# Tuning a minibinder against a putative pterin-4-alpha-carbinolamine dehydratase

Our starting design was a 92-residue minibinder that had no reliably predicted way of sitting on its target, a putative pterin-4-alpha-carbinolamine dehydratase from Azoarcus sp. Every structure and binding effect described here was inferred by computation, and none was observed experimentally.

Target sequence, possibly a single domain: MLNELSTRKCTPCQGGMPALDRSEAERYLSQAPGWSLADNGSRIERHYSFRDYRSALRFVVDLSQLAEDEGHHPDISFGWGHATVSWQTKKIKGLHENDFIMAAKTDQIAGDGNGSA

Starting binder: QGTWIIKSTDGHALVMARVRIGGRPRVFWVYFDPDGRRAEVITTEKIRVRSARLSATRDRARAVVRFEAGAEFEVRIRREGDEITARVRRLR

Predicted complex (target, then binder):
């Protein structure tokens, strides 16, 4: 189902687990359109555009709160009208299902329009 | 207590402060404008600010934030060229 990943909660990632291989990562990516593989398939990244600075700032704040709630944190950069978000599971220096769960949730936060509380 | 700093090449800075309020871990943010010399305290609905005192210059911002639960914190942000640094200190 579309957005199925976005309803799931992150689970603890055990050290020593193998990272997802490219085939596995691409299967998850089909559920997170707009994200791309980066750094030899060890992370995923998406660029977002917003109408103005306030919209980008609100997105970054909401994403940061989500990251705290889930215990899994992205790398973020942002400015007037834009933000770039990158997910990776640092314990395994690669991709885990959690990264795609968070990517789907990131998209939901970015999809909230003006007036969402 | 700690800080996490998000900055852009445009000089905008958002500092996340991790603190304890009422015995619970909480986060709040202080934004620092690159050229407006303005600072802003940002919270979510999980905690409520009773008062905030803010000052900013081109290179520095200071926020003193008191929460309805009684805790009070000072966040100092400093811009040195391309670098942003910040500290959080509990006052009460």
């Amino acid at each position: 189902m579309l957005n199925e990943l976005s309803t799931r909660k992150c689970t603890p990632c055990q050290g020593g687990m193998p990272a997802l291989d490219r085939s596995e990562a691409e299967r998850y990516l089909s559920q997170a359109p707009g994200w791309s593989l980066a750094d030899n398939g060890s992370r995923i990244e998406r660029h977002y555009s917003f109408r103005d600075y306030r919209s980008a700032l609100r997105f970054v704040v909401d994403l940061s709160q989500l990251a705290e709630d889930e215990g899994h944190h992205p790398d973020i950069s942002f400015g007037w009208g834009h933000a770039t978000v990158s997910w990776q599971t640092k314990k395994i220096k690669g991709l885990h299902e959690n990264d795609f769960i968070m990517a789907a949730k990131t998209d939901q936060i970015a999809g909230d329009g003006n007036g969402s509380a | 207590q700690g800080t996490w700093i998000i900055k852009s090449t445009d000089g905008h800075a958002l500092v996340m402060a991790r603190v304890r309020i009422g015995g619970r871990p909480r986060v709040f943010w202080v934004y620092f404008d690159p050229d407006g010399r303005r600072a802003e305290v940002i919270t979510t609905e999980k905690i409520r600010v009773r008062s905030a005192r803010l000052s900013a210059t081109r290179d520095r911002a200071r926020a003193v934030v008191r929460f309805e639960a009684g805790a009070e914190f000072e966040v100092r942000i400093r811009r040195e060229g391309d670098e942003i640094t910040a500290r959080v200190r509990r006052l009460r």

All mutations were made in the binder, each round building on the running best.

## Round 1: p.Glu40Lys

We began with p.Glu40Lys, which underperformed the starting design in silico. It reversed a charge on the binder's fourth strand, but neither version docked convincingly, so contacts could not explain the decline.

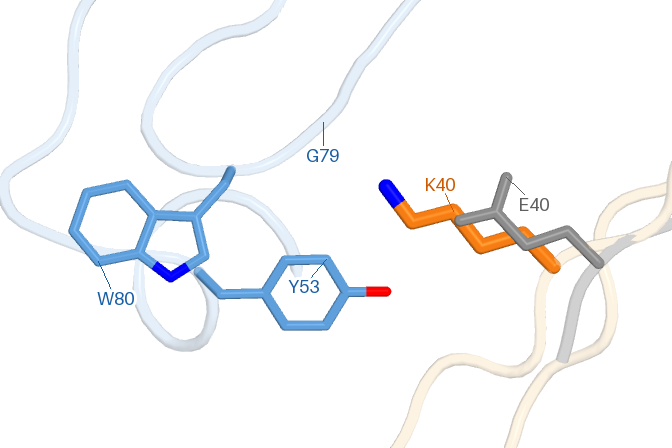
Here p.Glu40Lys is shown with the old binder laid onto the new pose, the old side chain gray, the new one orange and target Tyr53, Gly79 and Trp80 blue. The close-ups each come from a single predicted structure, whose polar contacts are dashed; the discussion ignores those that don't recur across predictions.

## Round 2: p.Leu14Met and p.Trp29Ile

The pair p.Leu14Met and p.Trp29Ile was predicted to be damaging. The second strand received a more flexible side chain and the third lost a large aromatic ring. Placement remained uncertain, and we discarded both.

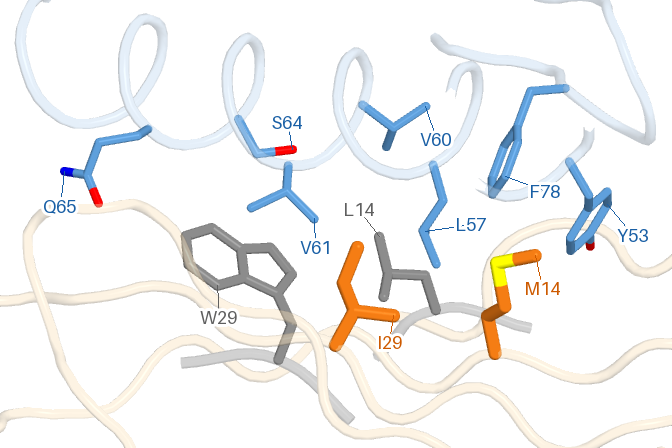
The p.Leu14Met and p.Trp29Ile sites appear with target Leu57, Val61, Ser64 and Gln65.

## Round 3: p.Glu40Leu and p.Ile42Phe

Combining p.Glu40Leu with p.Ile42Phe also underperformed in silico. A greasier fourth strand still gave no trustworthy pose to interpret, so the starting design stayed.

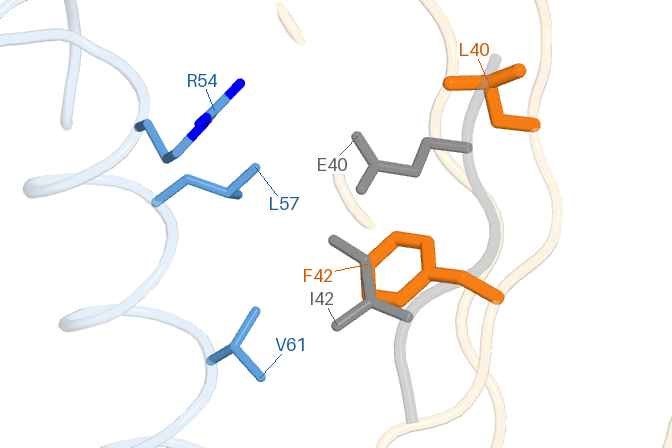
This view shows p.Glu40Leu and p.Ile42Phe with target Arg54, Leu57 and Val61.

## Round 4: p.Ile6Ser

On the first strand, p.Ile6Ser was predicted to be damaging and was dropped. Serine offers less hydrophobic surface and favors strands less than isoleucine does. Either might have mattered, but the binding position was still unresolved.

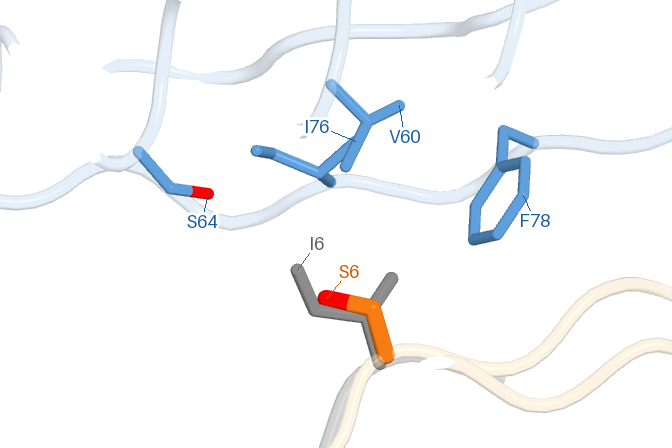
Target Val60, Ile76 and Phe78 accompany p.Ile6Ser.

## Round 5: p.Ser8Asn and p.Met16Val

Together, p.Ser8Asn and p.Met16Val outperformed the starting design in silico and became the running best. Now we had a credible pose. On the binder's first strand, Asn8 lay against Ser77 and Phe78 of a target strand, hydrogen bonding to the Phe78 backbone. On its second, Val16 just brushed the target's helical Ser64 and Glu68.

Valine's branched shape may have steadied the sheet, but this round could not divide the credit.

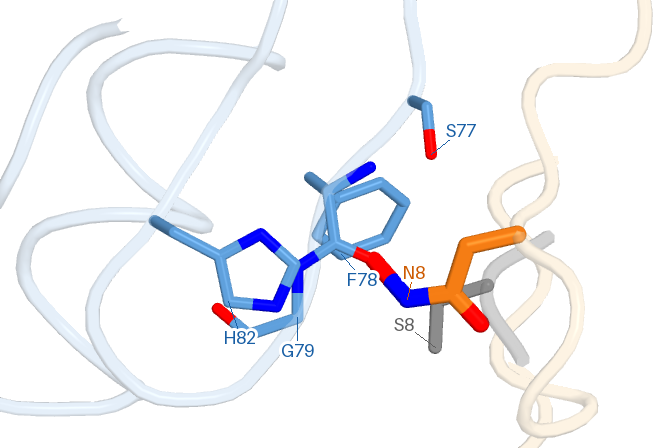
The p.Ser8Asn site is drawn with target Ser77 and Phe78.

## Round 6: p.Trp4Asn

Next, p.Trp4Asn was predicted to be severely damaging. Trp4, on the first strand, had nestled against the target's helical Ser64 and Ala67, loop residues His73 and Pro74, and strand residue Ile76. With asparagine, the defined pose vanished, presumably because a small amide could not cover that broad patch. We kept tryptophan.

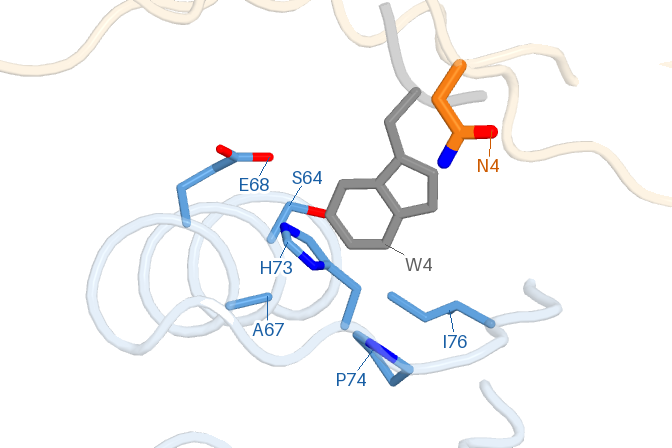
Here p.Trp4Asn appears with target Ala67, His73, Pro74 and Ile76.

## Round 7: p.Val16Pro

With p.Val16Pro, the design underperformed the running best by a wide margin in silico. Valine had only grazed target Ser64 and Glu68, yet its replacement left no dependable pose. Proline lacks a backbone amide hydrogen and probably disrupted the binder's sheet, so valine stayed.

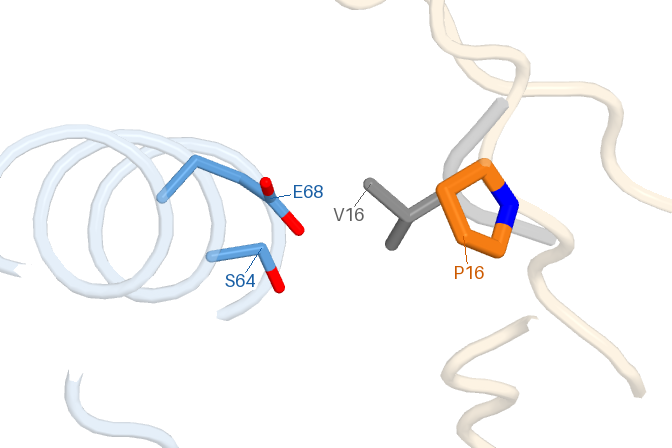
Target Ser64 and Glu68 are shown with p.Val16Pro.

## Round 8: p.Tyr31His and p.Gly36Ala

Introducing p.Tyr31His and p.Gly36Ala was predicted to be highly advantageous, and both were carried forward. On the third strand, His31 preserved tyrosine's hydrogen bond and packing with the target's helical Tyr53, and also met Leu57. Loop position 36 made no lasting target contact before or after.

Elsewhere, binder Asn8 switched its hydrogen bond from Phe78 to Tyr53, while Thr9 gained hydrogen bonds to the Phe78 backbone, including one between main chains. Binder Ile42 left Leu57, and Arg38 no longer sat near the target's similarly charged Arg54. Better backbone pairing and less repulsion may have helped, though neither mutation was tested alone.

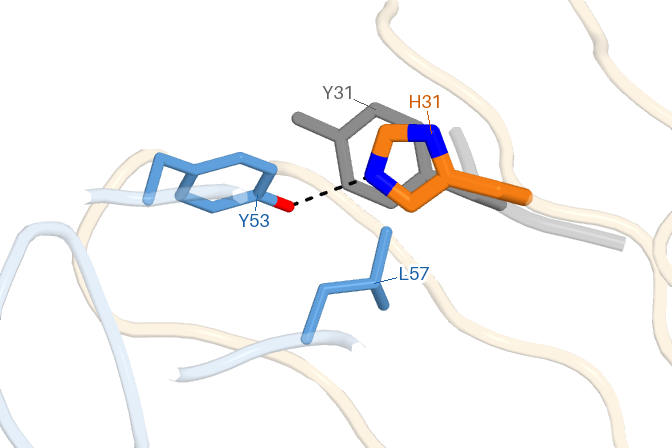
The p.Tyr31His site appears with target Tyr53 and Leu57.

## Round 9: p.Val16Ala and p.Arg18Leu

The second-strand pair p.Val16Ala and p.Arg18Leu underperformed badly in silico and was rejected. Ala16 lost valine's faint contacts. Leu18 still rested against target Glu68 but could not form arginine's salt bridge. Binder Ile42 regained Leu57 and Lys46 formed a salt bridge with target Asp69, evidently without compensating. The lost charge, a weaker strand or both could have been responsible.

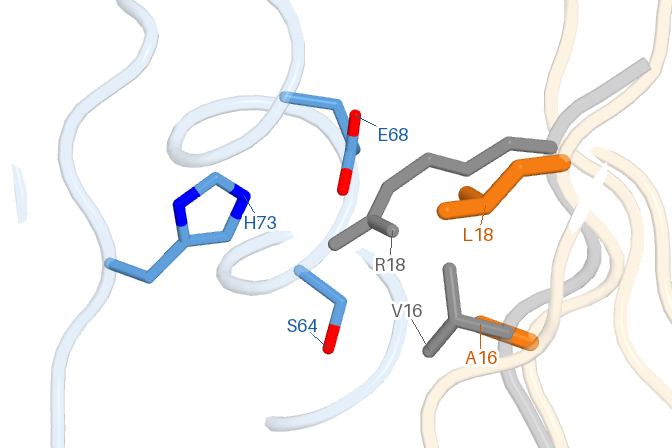
This close-up shows p.Val16Ala and p.Arg18Leu with target Ser64, Glu68 and His73.

## Round 10: p.Leu14Tyr and p.His31Arg

Pairing p.Leu14Tyr with p.His31Arg was predicted to be very damaging. Leu14 had fitted against the target helix at Leu57 and Val61, while His31 had engaged Tyr53 and Leu57. Afterward, the binder could not be placed with confidence. Either larger residue might have crowded this surface, and we kept neither.

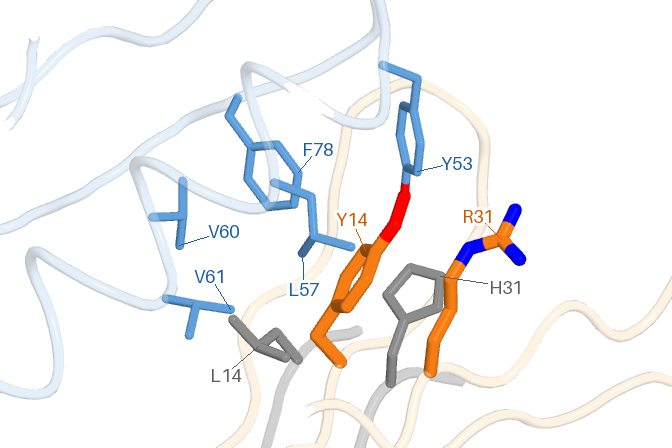
Target Tyr53, Leu57 and Val61 are drawn with p.Leu14Tyr and p.His31Arg.

## Round 11: p.Lys7Gln

By itself, p.Lys7Gln was predicted to be tolerated, leaving the running best unchanged. This first-strand lysine had skimmed target Ile76 and Phe78, and glutamine skimmed only Phe78. Its charge apparently contributed little.

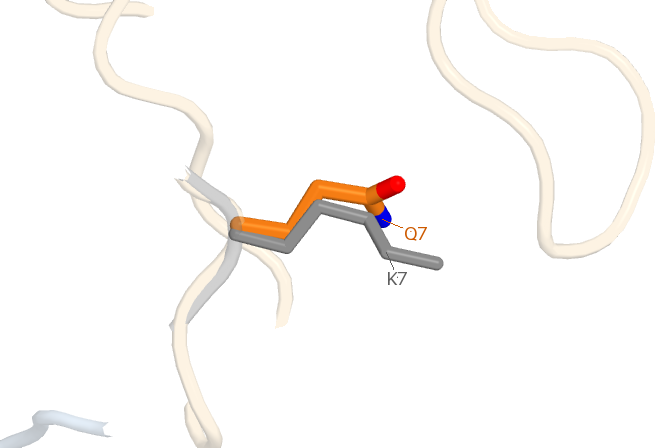
The p.Lys7Gln site is shown with no target residue close enough to draw.

## Round 12: p.Asp10Gln

The loop mutation p.Asp10Gln performed about level with the running best in silico and was not adopted. Aspartate's hydrogen bond to the backbone of target Trp80 disappeared, as did binder Thr9's bond and packing with His82. These contacts seemed dispensable, perhaps because water could substitute for them.

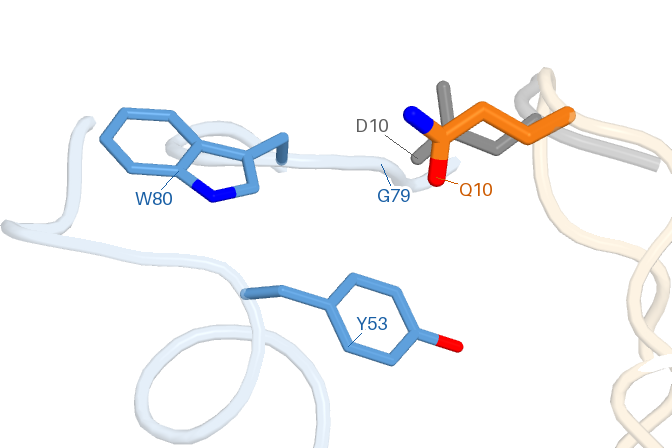
Here p.Asp10Gln appears with target Tyr53, Gly79 and Trp80.

## Round 13: p.Ile6Met

For p.Ile6Met, the prediction was heavily damaging, so isoleucine remained. Ile6 had contacted target Val60, Ile76 and Phe78. Methionine lost Phe78, and binder Trp4 slipped off Ser64, Ala67 and Pro74.

Gains came elsewhere, from binder Trp29 to Ser64, Ile42 to Leu57 and Lys46 to Asp69, but did not rescue it. Taken with the serine result, this suggested that position 6 needed isoleucine's branched shape as well as its hydrophobicity.

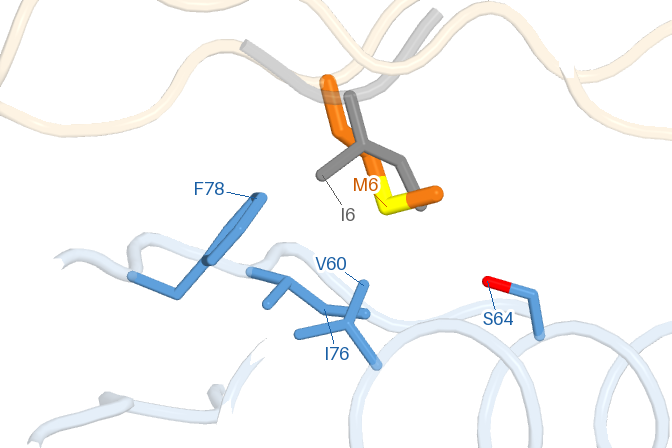
Target Val60, Ile76 and Phe78 are shown with p.Ile6Met.

## Round 14: p.Thr9Asn and p.Asp10Thr

Changing the loop with p.Thr9Asn and p.Asp10Thr underperformed in silico, and both were discarded. Asn9 retained the main-chain bond to target Phe78 but lost threonine's additional bond to that backbone and its His82 contacts. Thr10 lost the Trp80 bond. Since the His82 and Trp80 losses had been tolerated in round 12, the missing Phe78 bond was a plausible, unproven cause.

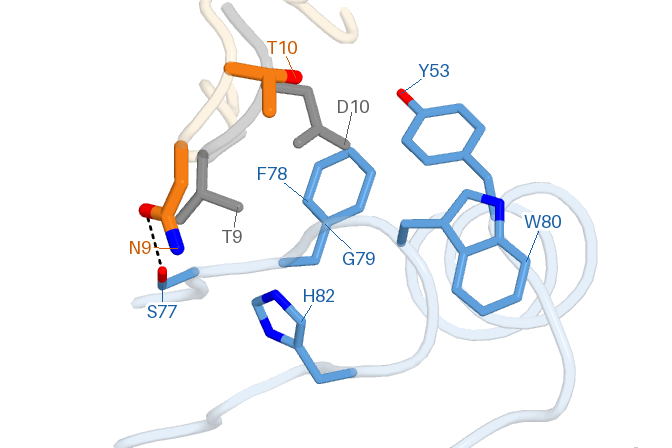
This view shows p.Thr9Asn and p.Asp10Thr with target Phe78, Trp80 and His82.

## Round 15: p.Arg18Ala and p.Glu40Ser

The combination of p.Arg18Ala and p.Glu40Ser was predicted to be damaging and was set aside. Ala18 scarcely reached target Glu68, losing that salt bridge, and Ser40 gave up the bridge to Arg54.

Binder Val16 and Val27 gained packing with Ser64 and Gln65, respectively, but Thr9 lost its His82 bond, Asp10 its Trp80 bond and His12 its packing with Tyr53. Lost charge pairing probably contributed, although we could not separate the mutations.

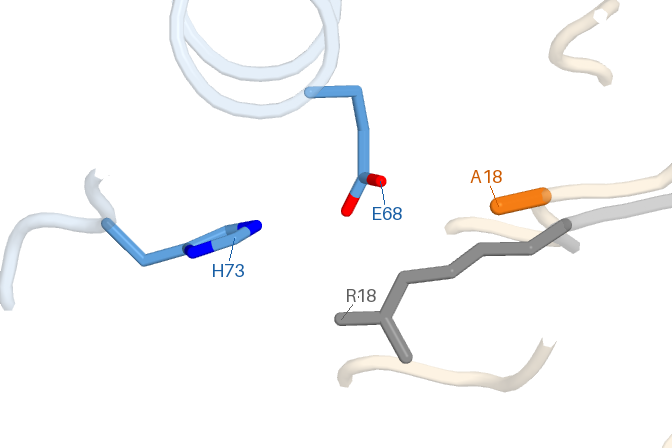
The p.Arg18Ala site appears with target Glu68 and His73.

## Round 16: p.Asn8Ser

Restoring serine through p.Asn8Ser outperformed the running best in silico and was carried forward. Ser8 still lay against target Phe78 but lacked asparagine's hydrogen bond to Tyr53, so the contacts did not explain the gain. A smaller residue may simply have fitted better. This hinted that Val16 had driven round 5's improvement, though the background had since changed.

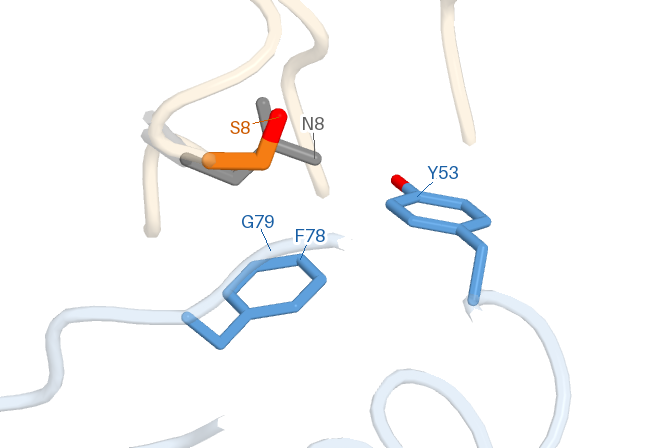
Target Tyr53, Phe78 and Gly79 accompany p.Asn8Ser.

## Round 17: p.Lys7Met and p.Val16Ile

Jointly, p.Lys7Met and p.Val16Ile were predicted to be tolerated, without displacing the running best. Met7 grazed target Phe78 but no longer Ile76. Ile16, branched like valine, sat more fully against Ser64 and no longer brushed Glu68. Binder Ser8 also met Tyr53, and Leu14 met Val60, yet the extra packing brought no clear computed benefit.

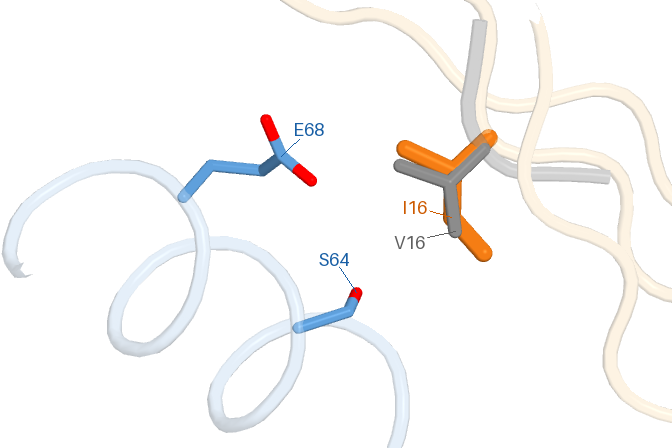
Here p.Val16Ile is drawn with target Ser64 and Glu68.

## The design with p.Met16Val, p.Tyr31His and p.Gly36Ala

The overall best came from round 16. It far outperformed the starting design in silico and had a confidently modelled interface.

Final binder: QGTWIIKSTDGHALVVARVRIGGRPRVFWVHFDPDARRAEVITTEKIRVRSARLSATRDRARAVVRFEAGAEFEVRIRREGDEITARVRRLR

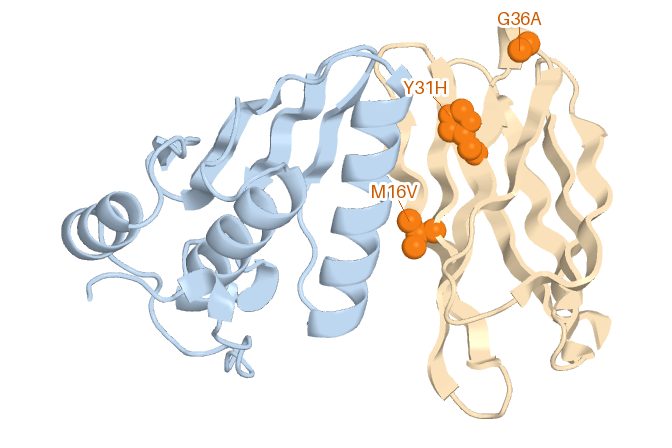
The whole complex shows the target in pale blue, the binder in pale orange and side chains differing from the start as orange spheres.

So what did this target want? The predictions favored a binder sheet covering its helix and neighboring strand. They called for a large aromatic at binder position 4, against target Ala67, Pro74 and Ile76, and isoleucine at 6, against Val60, Ile76 and Phe78. Serine was preferred at 8, with Thr9 bonding to the Phe78 backbone.

Along the target helix, the favored design placed binder His12 and His31 against Tyr53, Leu14 against Leu57 and Val61, and Trp29 and Ile42 against Val61. Binder Arg18 and Glu40 supplied opposite charges for Glu68 and Arg54. These assignments rested largely on modelled contacts and paired mutations, so they were less certain.

Position 16 suited a branched, strand-forming residue, while 7 and 10 allowed some variation. The predictions argued against shrinking Trp4, replacing Ile6, putting proline at 16, enlarging 14 and 31 together, or removing the complementary charges.